Reading an antibody interface on CqsS

The target is the CAI-1 autoinducer sensor kinase/phosphatase CqsS from Anatilimnocola, possibly a single domain of it. The binder is an antibody Fv, with VH and VL each numbered sequentially.

Target sequence: MSDTFESHTPLRILVVEDNKDAADSLAMLLRIQCAHTVDVAYTGLQALQVANVRRPDVILLDLGLPIMNGYQVAEAVRAMPDAEEIVIIAITGHSQPEAVDASAAAGIDLHLAKPVDIRHLLSYLSGSGLS

Starting design: VH: QVQLVQSGAEVKKPGASVKVSCKASGYPFISRLANWVRQAPGQGLEWMGWIDTKSGKTNYAQKVQGRVTMTADTSTSTAYMDLRSLRSDDTAVYYCARKVYIYTGDGFYKERVWGQGTTVTVSS VL: DIVMTQTPLSLSVTPGQPASISCKSSQSLVAIDGNTRFYWYLQKPGQPPQLLIYEVSYRASGVPDRFSGSGSGTDFTLKISRVEAEDVGIYYCMQNIYGLMTFGQGTKVEIK

Co-folded model of the target and the binder:
Amino acid sequence: MSDTFESHTPLRILVVEDNKDAADSLAMLLRIQCAHTVDVAYTGLQALQVANVRRPDVILLDLGLPIMNGYQVAEAVRAMPDAEEIVIIAITGHSQPEAVDASAAAGIDLHLAKPVDIRHLLSYLSGSGLS
Amino acid sequence: QVQLVQSGAEVKKPGASVKVSCKASGYPFISRLANWVRQAPGQGLEWMGWIDTKSGKTNYAQKVQGRVTMTADTSTSTAYMDLRSLRSDDTAVYYCARKVYIYTGDGFYKERVWGQGTTVTVSS
Amino acid sequence: DIVMTQTPLSLSVTPGQPASISCKSSQSLVAIDGNTRFYWYLQKPGQPPQLLIYEVSYRASGVPDRFSGSGSGTDFTLKISRVEAEDVGIYYCMQNIYGLMTFGQGTKVEIK
């Protein structure tokens, strides 16, 4: 009946988190359950290096990175050529509310609370009204 | 159902303007860029430009630079393309296209979705 | 400006026979990150375009393996190993290396 091909293509995800166990655990969970290609960066500088070599579709970005914090990483990613299509999802602790204007200025698209789980991520992506 | 719904067909005279809308509905997660592509009768696809719907930044094809304005309303998930000083060779079907990010049960994927098209006819 | 040139512009194919479409770009499409920003689309009658091949050679989900893409830098080829009735339409190459989309002229593929 239908002659239409599905147009789905796999995502490339970059996890940016300075806690190696947390980063590796999230990446493993994503690889097992959700994503086809998952890269990990443990520092802001490493994140920019990885993104330049293996351009991600989605960055899961811990805002509390040391030295180069998550806002600075987001700004630097947006300064890359043709970076408008990269989705930047901030990962935040529950300690303080995120300033909406600062996130928007840095080019951050969405926020997730720690600890990140698949159901919470699906809720954000489904548009279930979390914002 | 994932949809980009465009405004209806328009008939215009040379020198007039047309504003086409593209509303996203049913998408759980939609990308920043809205692209506009047109197709004259019996002709190929011609990219017109994009708008970053979050920042308002635009990038226009050289052929329409100066005659096109793209805008977006994030509260209604609607992108707009306004083409001015219409000529007969602007007669075309105008498409919007956006990337969506979906979870299908076995992973995250991306997909470029196209609106149904808006026919704009420019005639004396 | 990047120019994308397709050949042939029209192709009449007996069902079950192979088809080949060439696309040449006026500039290299290899981005600074090493990825080649080159794509093939199919537009069936009365429908918007749909993606067949991304980044030169990778099939989009659900695209049959009778479709294959190849090429490098500036010269690209789409092959259909056995044309079926559902493959009728206009095939476009597309590039977006600098954030601008440029399509080739299209290749109309017809049966018979």

The site takes in the target's N-terminal tail, a hydrophobic patch around Leu11, Val87, Leu122 and Leu125, and acidic residues including Asp57, Glu84, Glu85 and Asp109. Every structure and outcome here comes from computation, and none from an assay. Each candidate is made from and compared with the template, the best design so far.

Problem. VL Glu55 forms a salt bridge with target Arg12, and VL Ala60 rests against target Ser7. Hypothetically, would tryptophan in place of Glu55, with tyrosine in place of Ala60, make binding worse or better?

Solution. Far worse, as predicted, with no reliable bound structure. The lost charge pair or crowding by the rings could be responsible, but the swaps cannot be judged separately.

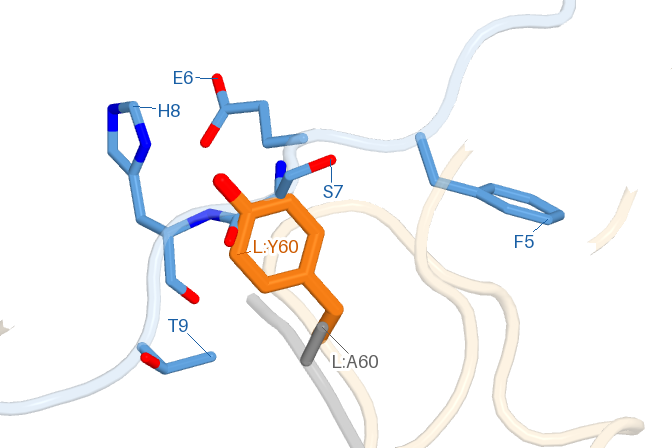
Tyrosine in place of VL Ala60, overlaid on the template's pose by target Phe5 to Thr9, with the old side chain gray, the new orange and the target blue. Each close-up shows one of several predicted models, with close polar atoms joined by dashes; the text goes by what most predictions agree on, which may be fewer bonds.

Problem. VH Lys110 pairs with target Asp57, lies against Thr9 and Leu11, and shares a backbone hydrogen bond with Thr9. VL Ile97 grazes target Asp82. Does serine in place of Lys110, with lysine in place of Ile97, leave binding intact?

Solution. No, predicted binding is severely impaired, and the placement becomes uncertain. Serine may be too short to reach Asp57, though the VL swap could also contribute.

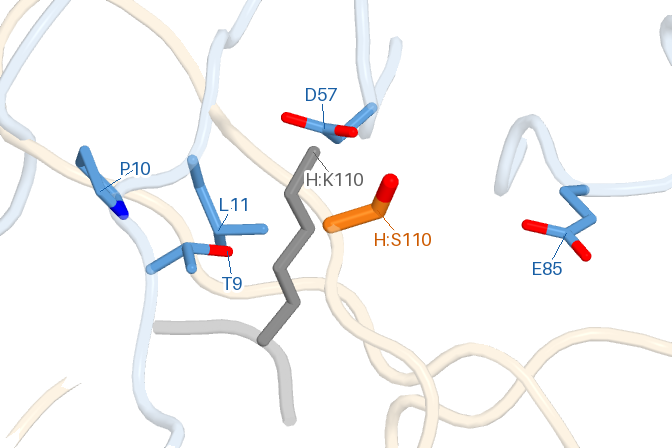
Serine in place of VH Lys110, overlaid on the template's pose near target Thr9, Leu11 and Asp57.

Problem. Does a candidate with only tyrosine in place of VH Lys110, the partner of target Asp57, outperform the template?

Solution. No, it is predicted to underperform badly, without a dependable pose. A rigid ring probably fits poorly where the slender lysine reaches past Thr9 and Leu11 to the acid.

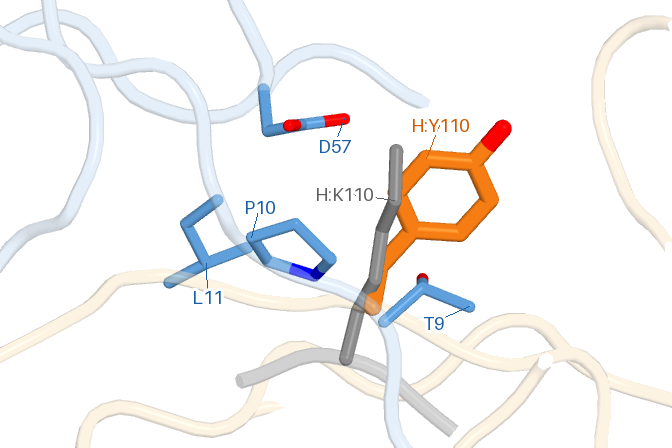
Tyrosine in place of VH Lys110, overlaid on the template's pose near target Thr9, Leu11 and Asp57.

Problem. VH Glu111 lies against target Ser7 and His8. By your best estimate, does histidine in place of Glu111 strengthen, weaken or preserve binding?

Solution. It weakens it greatly, by this estimate, and no convincing complex emerges. Glutamate has no salt bridge to the target here, so the contacts do not explain so large a loss.

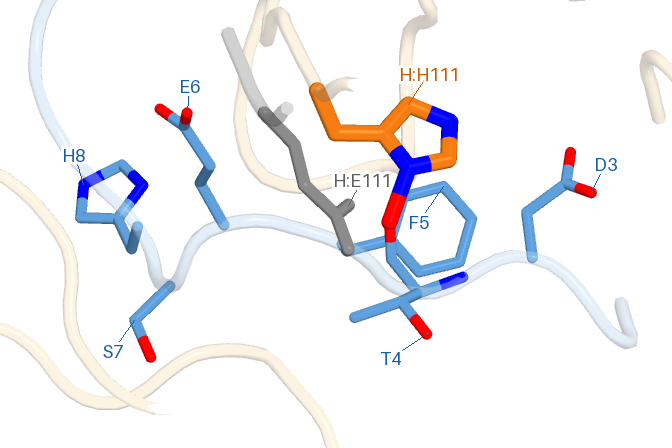
Histidine in place of VH Glu111, with target Asp3 to His8.

Problem. VH Gly107 brushes target Gln33 and Cys34. What is the expected outcome of leucine in place of Gly107?

Solution. Probably diminished binding. Leucine meets target Ala35 and His36, and VH Lys99 settles against target Glu85, but VH Tyr109 loses target Pro10. Glycine may permit a loop shape that leucine disturbs.

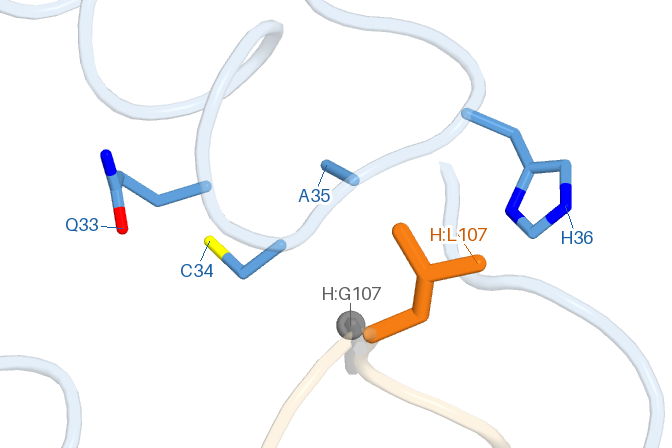
Leucine in place of VH Gly107, with target Gln33 to His36.

Problem. VL Arg37 makes only glancing contact with target Arg55. What does tyrosine in place of Arg37 do to binding?

Solution. A large predicted reduction, with no trustworthy pose. Removing a positive charge near an arginine might seem helpful, and the contacts leave the result unexplained.

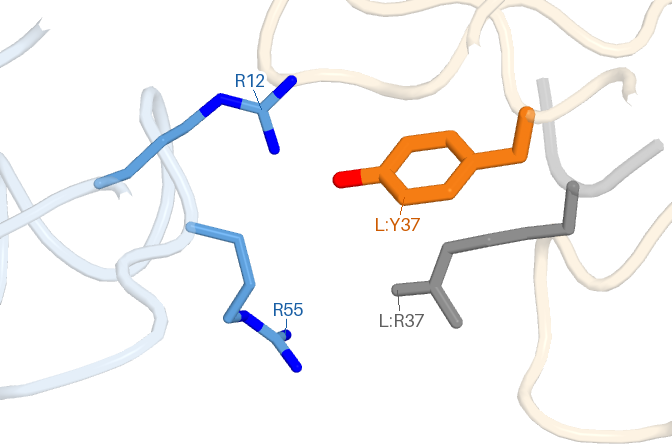
Tyrosine in place of VL Arg37, with target Arg12 and Arg55.

Problem. VH Ser31 has no steady target contact. Hypothetically, would threonine in place of Ser31 make binding worse or better?

Solution. Better, as modelled, and this becomes the template. Threonine reaches target Val87, VH Tyr101 gains target Val58 and Leu125, and VH Tyr103 gains target Leu130. The added methyl group likely fills a gap beside the hydrophobic patch.

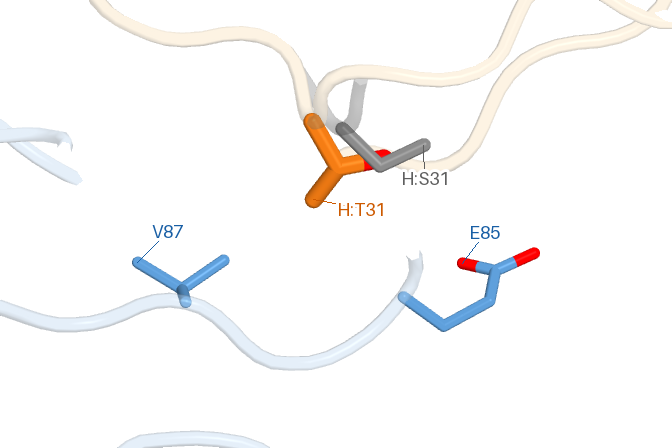
Threonine in place of VH Ser31, with target Glu85 and Val87.

Problem. VH Tyr101 now covers target Leu11, Val58, Val87 and Leu125, while VL Ile97 skims target Asp82. Does proline in place of Tyr101, with leucine in place of Ile97, leave binding intact?

Solution. No, it sharply impairs predicted binding. Proline keeps only Leu125, while the VL leucine still skims Asp82. Uncovering the patch is the likelier cause, although neither swap is tested alone.

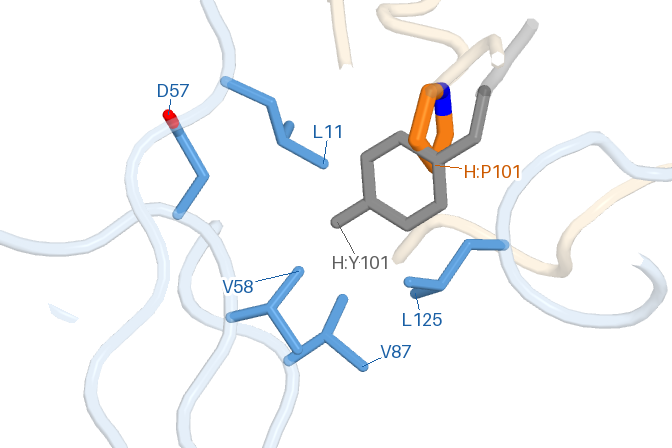
Proline in place of VH Tyr101, with target Leu11, Val58, Val87 and Leu125.

Problem. VL Tyr54, a framework residue, sits against target Thr9 and Pro10. Does the candidate with leucine in place of Tyr54 outperform the template?

Solution. No, it falls far short in the prediction. Leucine keeps Thr9 but loses Pro10, and farther off VH Phe29 and Thr31 lose target Leu110 and Val87, respectively. Aromatic faces suit proline rings, and this pairing may steady the whole Fv.

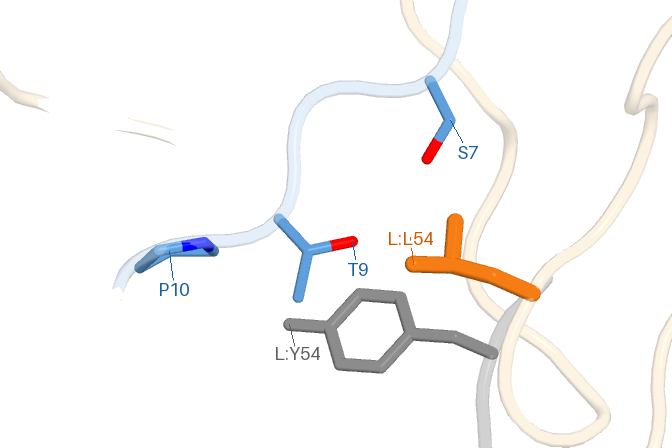
Leucine in place of VL Tyr54, with target Ser7, Thr9 and Pro10.

Problem. VH Tyr101 covers the hydrophobic patch, and VH Asp106 just reaches target Ala35. Would you estimate that phenylalanine in place of Tyr101, with glycine in place of Asp106, strengthens, weakens or preserves binding?

Solution. It strengthens it, by this estimate, and both swaps enter the template. Phenylalanine keeps the same partners, and glycine lies lightly against target Gln33 and Cys34. VH Arg32 and Tyr103 gain hydrogen bonds to the backbone of target Gly107 and Gln33, respectively. Shedding a hydroxyl in nonpolar surroundings could help, as could a more flexible loop, so neither swap earns sole credit.

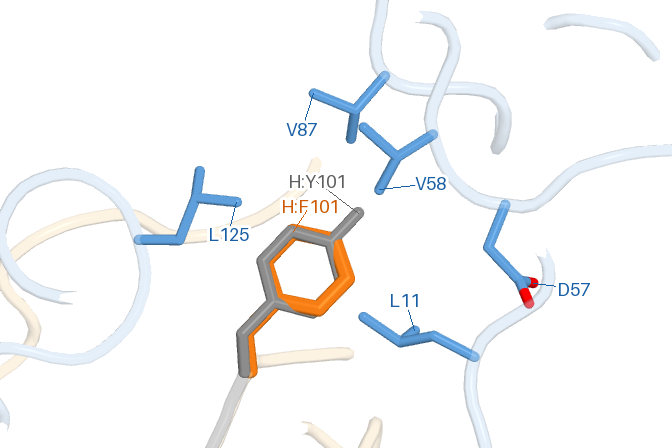
Phenylalanine in place of VH Tyr101, with target Leu11, Val58, Val87 and Leu125.

Problem. VH Phe108 touches target Leu11, Cys34, His36, Leu122 and Leu125, and its backbone hydrogen-bonds to Cys34 and His36. What is the expected outcome of leucine in place of Phe108?

Solution. Probably improved binding, so leucine joins the template. It keeps Leu11, Leu122 and Cys34, including the backbone bond, but gives up His36 and Leu125. VH Arg32 also loses its bond to target Gly107. These losses do not explain a gain; perhaps the smaller side chain fits with less strain.

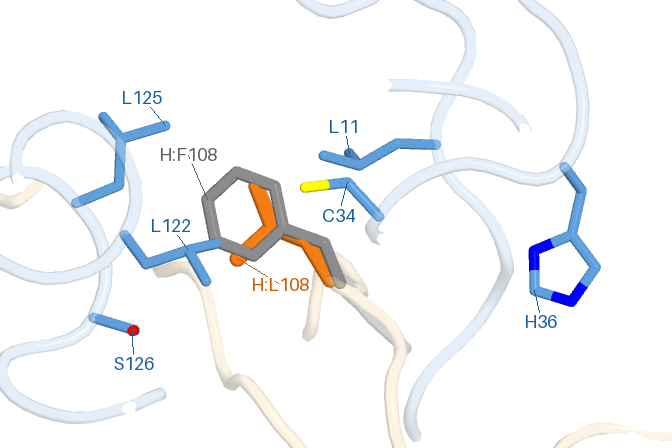
Leucine in place of VH Phe108, with target Leu11, Cys34, His36, Leu122 and Leu125.

Problem. VH Lys110 still contacts target Thr9, Leu11 and Asp57. What does glutamate in place of Lys110 do to binding?

Solution. A steep predicted reduction, leaving no credible pose. The swap would set a negative charge against Asp57, probably turning attraction into repulsion.

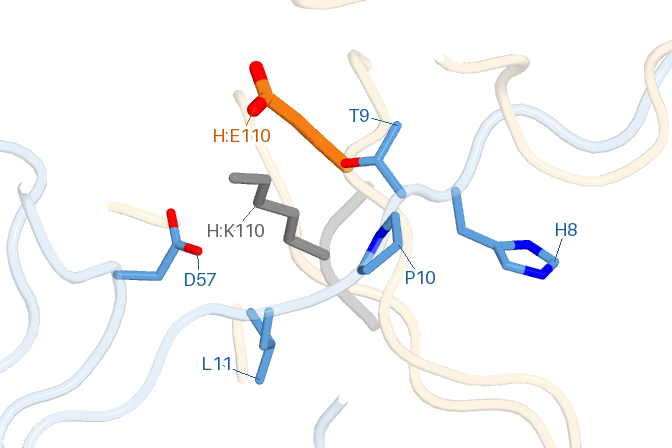
Glutamate in place of VH Lys110, overlaid on the template's pose near target His8 to Leu11 and Asp57.

Problem. Hypothetically, would asparagine in place of VH Lys110, with its salt bridge to target Asp57, make binding worse or better?

Solution. Neither, by prediction, and the template stays. Asparagine keeps the backbone bond to target Thr9 and hydrogen-bonds to Thr9, Asp57 and the backbone of Pro10. VH Lys99 takes over the salt bridge. A positive charge at 110 thus seems dispensable if a well-fitting polar group satisfies Asp57, which serine, tyrosine and glutamate presumably cannot do.

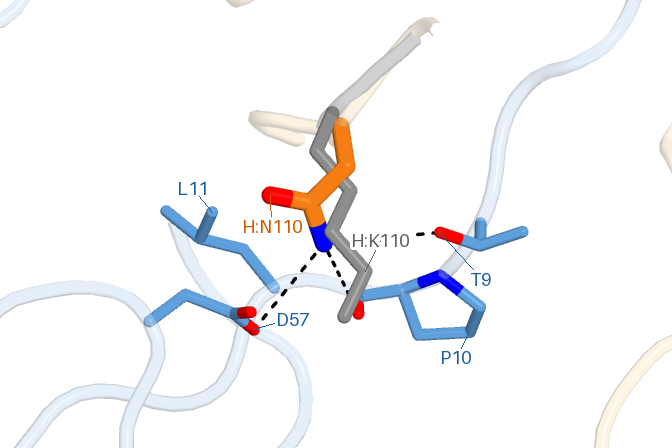
Asparagine in place of VH Lys110, with target Thr9, Pro10, Leu11 and Asp57.

Problem. VH Gly106 lightly touches target Gln33 and Cys34. Does lysine in place of Gly106 leave binding intact?

Solution. Yes, predicted binding is essentially untouched, and the template keeps glycine. Lysine finds no steady partner, and VH Tyr103 loses its bond to target Gln33. The side chain probably faces solvent, and glycine itself appears unnecessary.

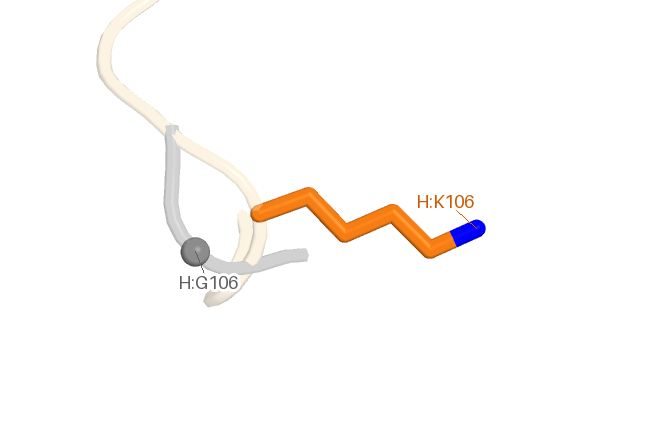
Lysine in place of VH Gly106, with no target residue close enough to draw.

Problem. VH Arg32 forms a salt bridge with target Asp109 and lies against the like-charged target Arg78. Does the candidate with glycine in place of Arg32 outperform the template?

Solution. No, it is predicted to underperform by a wide margin. Glycine makes no lasting contact, and VH Phe29 also loses Asp109. VH Lys99 gains a salt bridge to target Asp57, but that does not compensate. The arginine's packing and charge pair apparently outweigh any repulsion from Arg78.

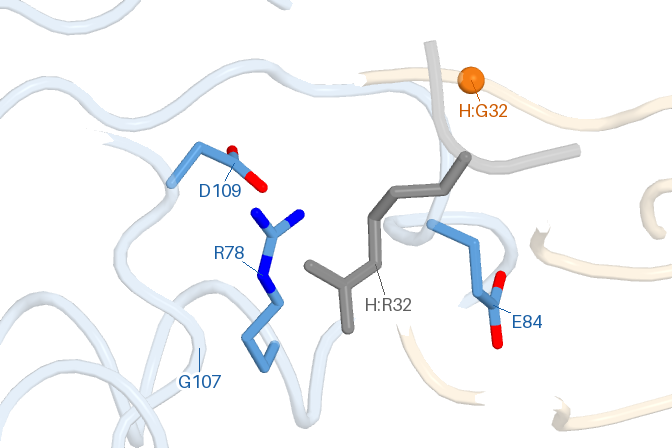
Glycine in place of VH Arg32, with target Arg78, Glu84, Gly107 and Asp109.

The best design overall carries VH Thr31, Phe101, Gly106 and Leu108, with VL unchanged. Its modelled interface is confident, and its predicted binding is far better than the start's.

Final design: VH: QVQLVQSGAEVKKPGASVKVSCKASGYPFITRLANWVRQAPGQGLEWMGWIDTKSGKTNYAQKVQGRVTMTADTSTSTAYMDLRSLRSDDTAVYYCARKVFIYTGGGLYKERVWGQGTTVTVSS VL: DIVMTQTPLSLSVTPGQPASISCKSSQSLVAIDGNTRFYWYLQKPGQPPQLLIYEVSYRASGVPDRFSGSGSGTDFTLKISRVEAEDVGIYYCMQNIYGLMTFGQGTKVEIK

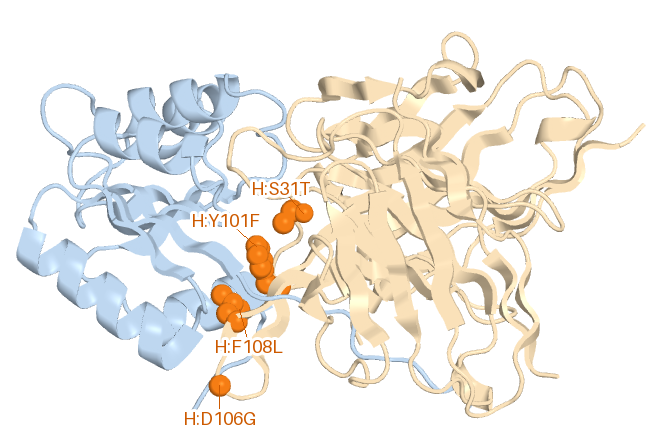
The final complex, with the target pale blue, the binder pale orange and the side chains that differ from the start as orange spheres.

On the target's hydrophobic patch, the predictions favor well-fitted nonpolar groups: an aromatic ring at VH 101, leucine over phenylalanine at VH 108, and threonine at VH 31 beside target Val87. For the target's acids, they favor arginine at VH 32 facing Asp109, and lysine or asparagine at VH 110 facing Asp57. Along the target's tail, they favor keeping VL Tyr54 on Pro10 and VH Glu111 beside Ser7 and His8. VH Phe29 on the patch and VH Lys57 and Lys99 opposite target Glu84 and Glu85 also contribute contacts, though no swap tests them.

VH 106 tolerates glycine or lysine. The predictions argue against an acid or a bulky ring at VH 110, leucine at VH 107, tyrosine at VL 37, and large aromatics introduced together at VL 55 and 60.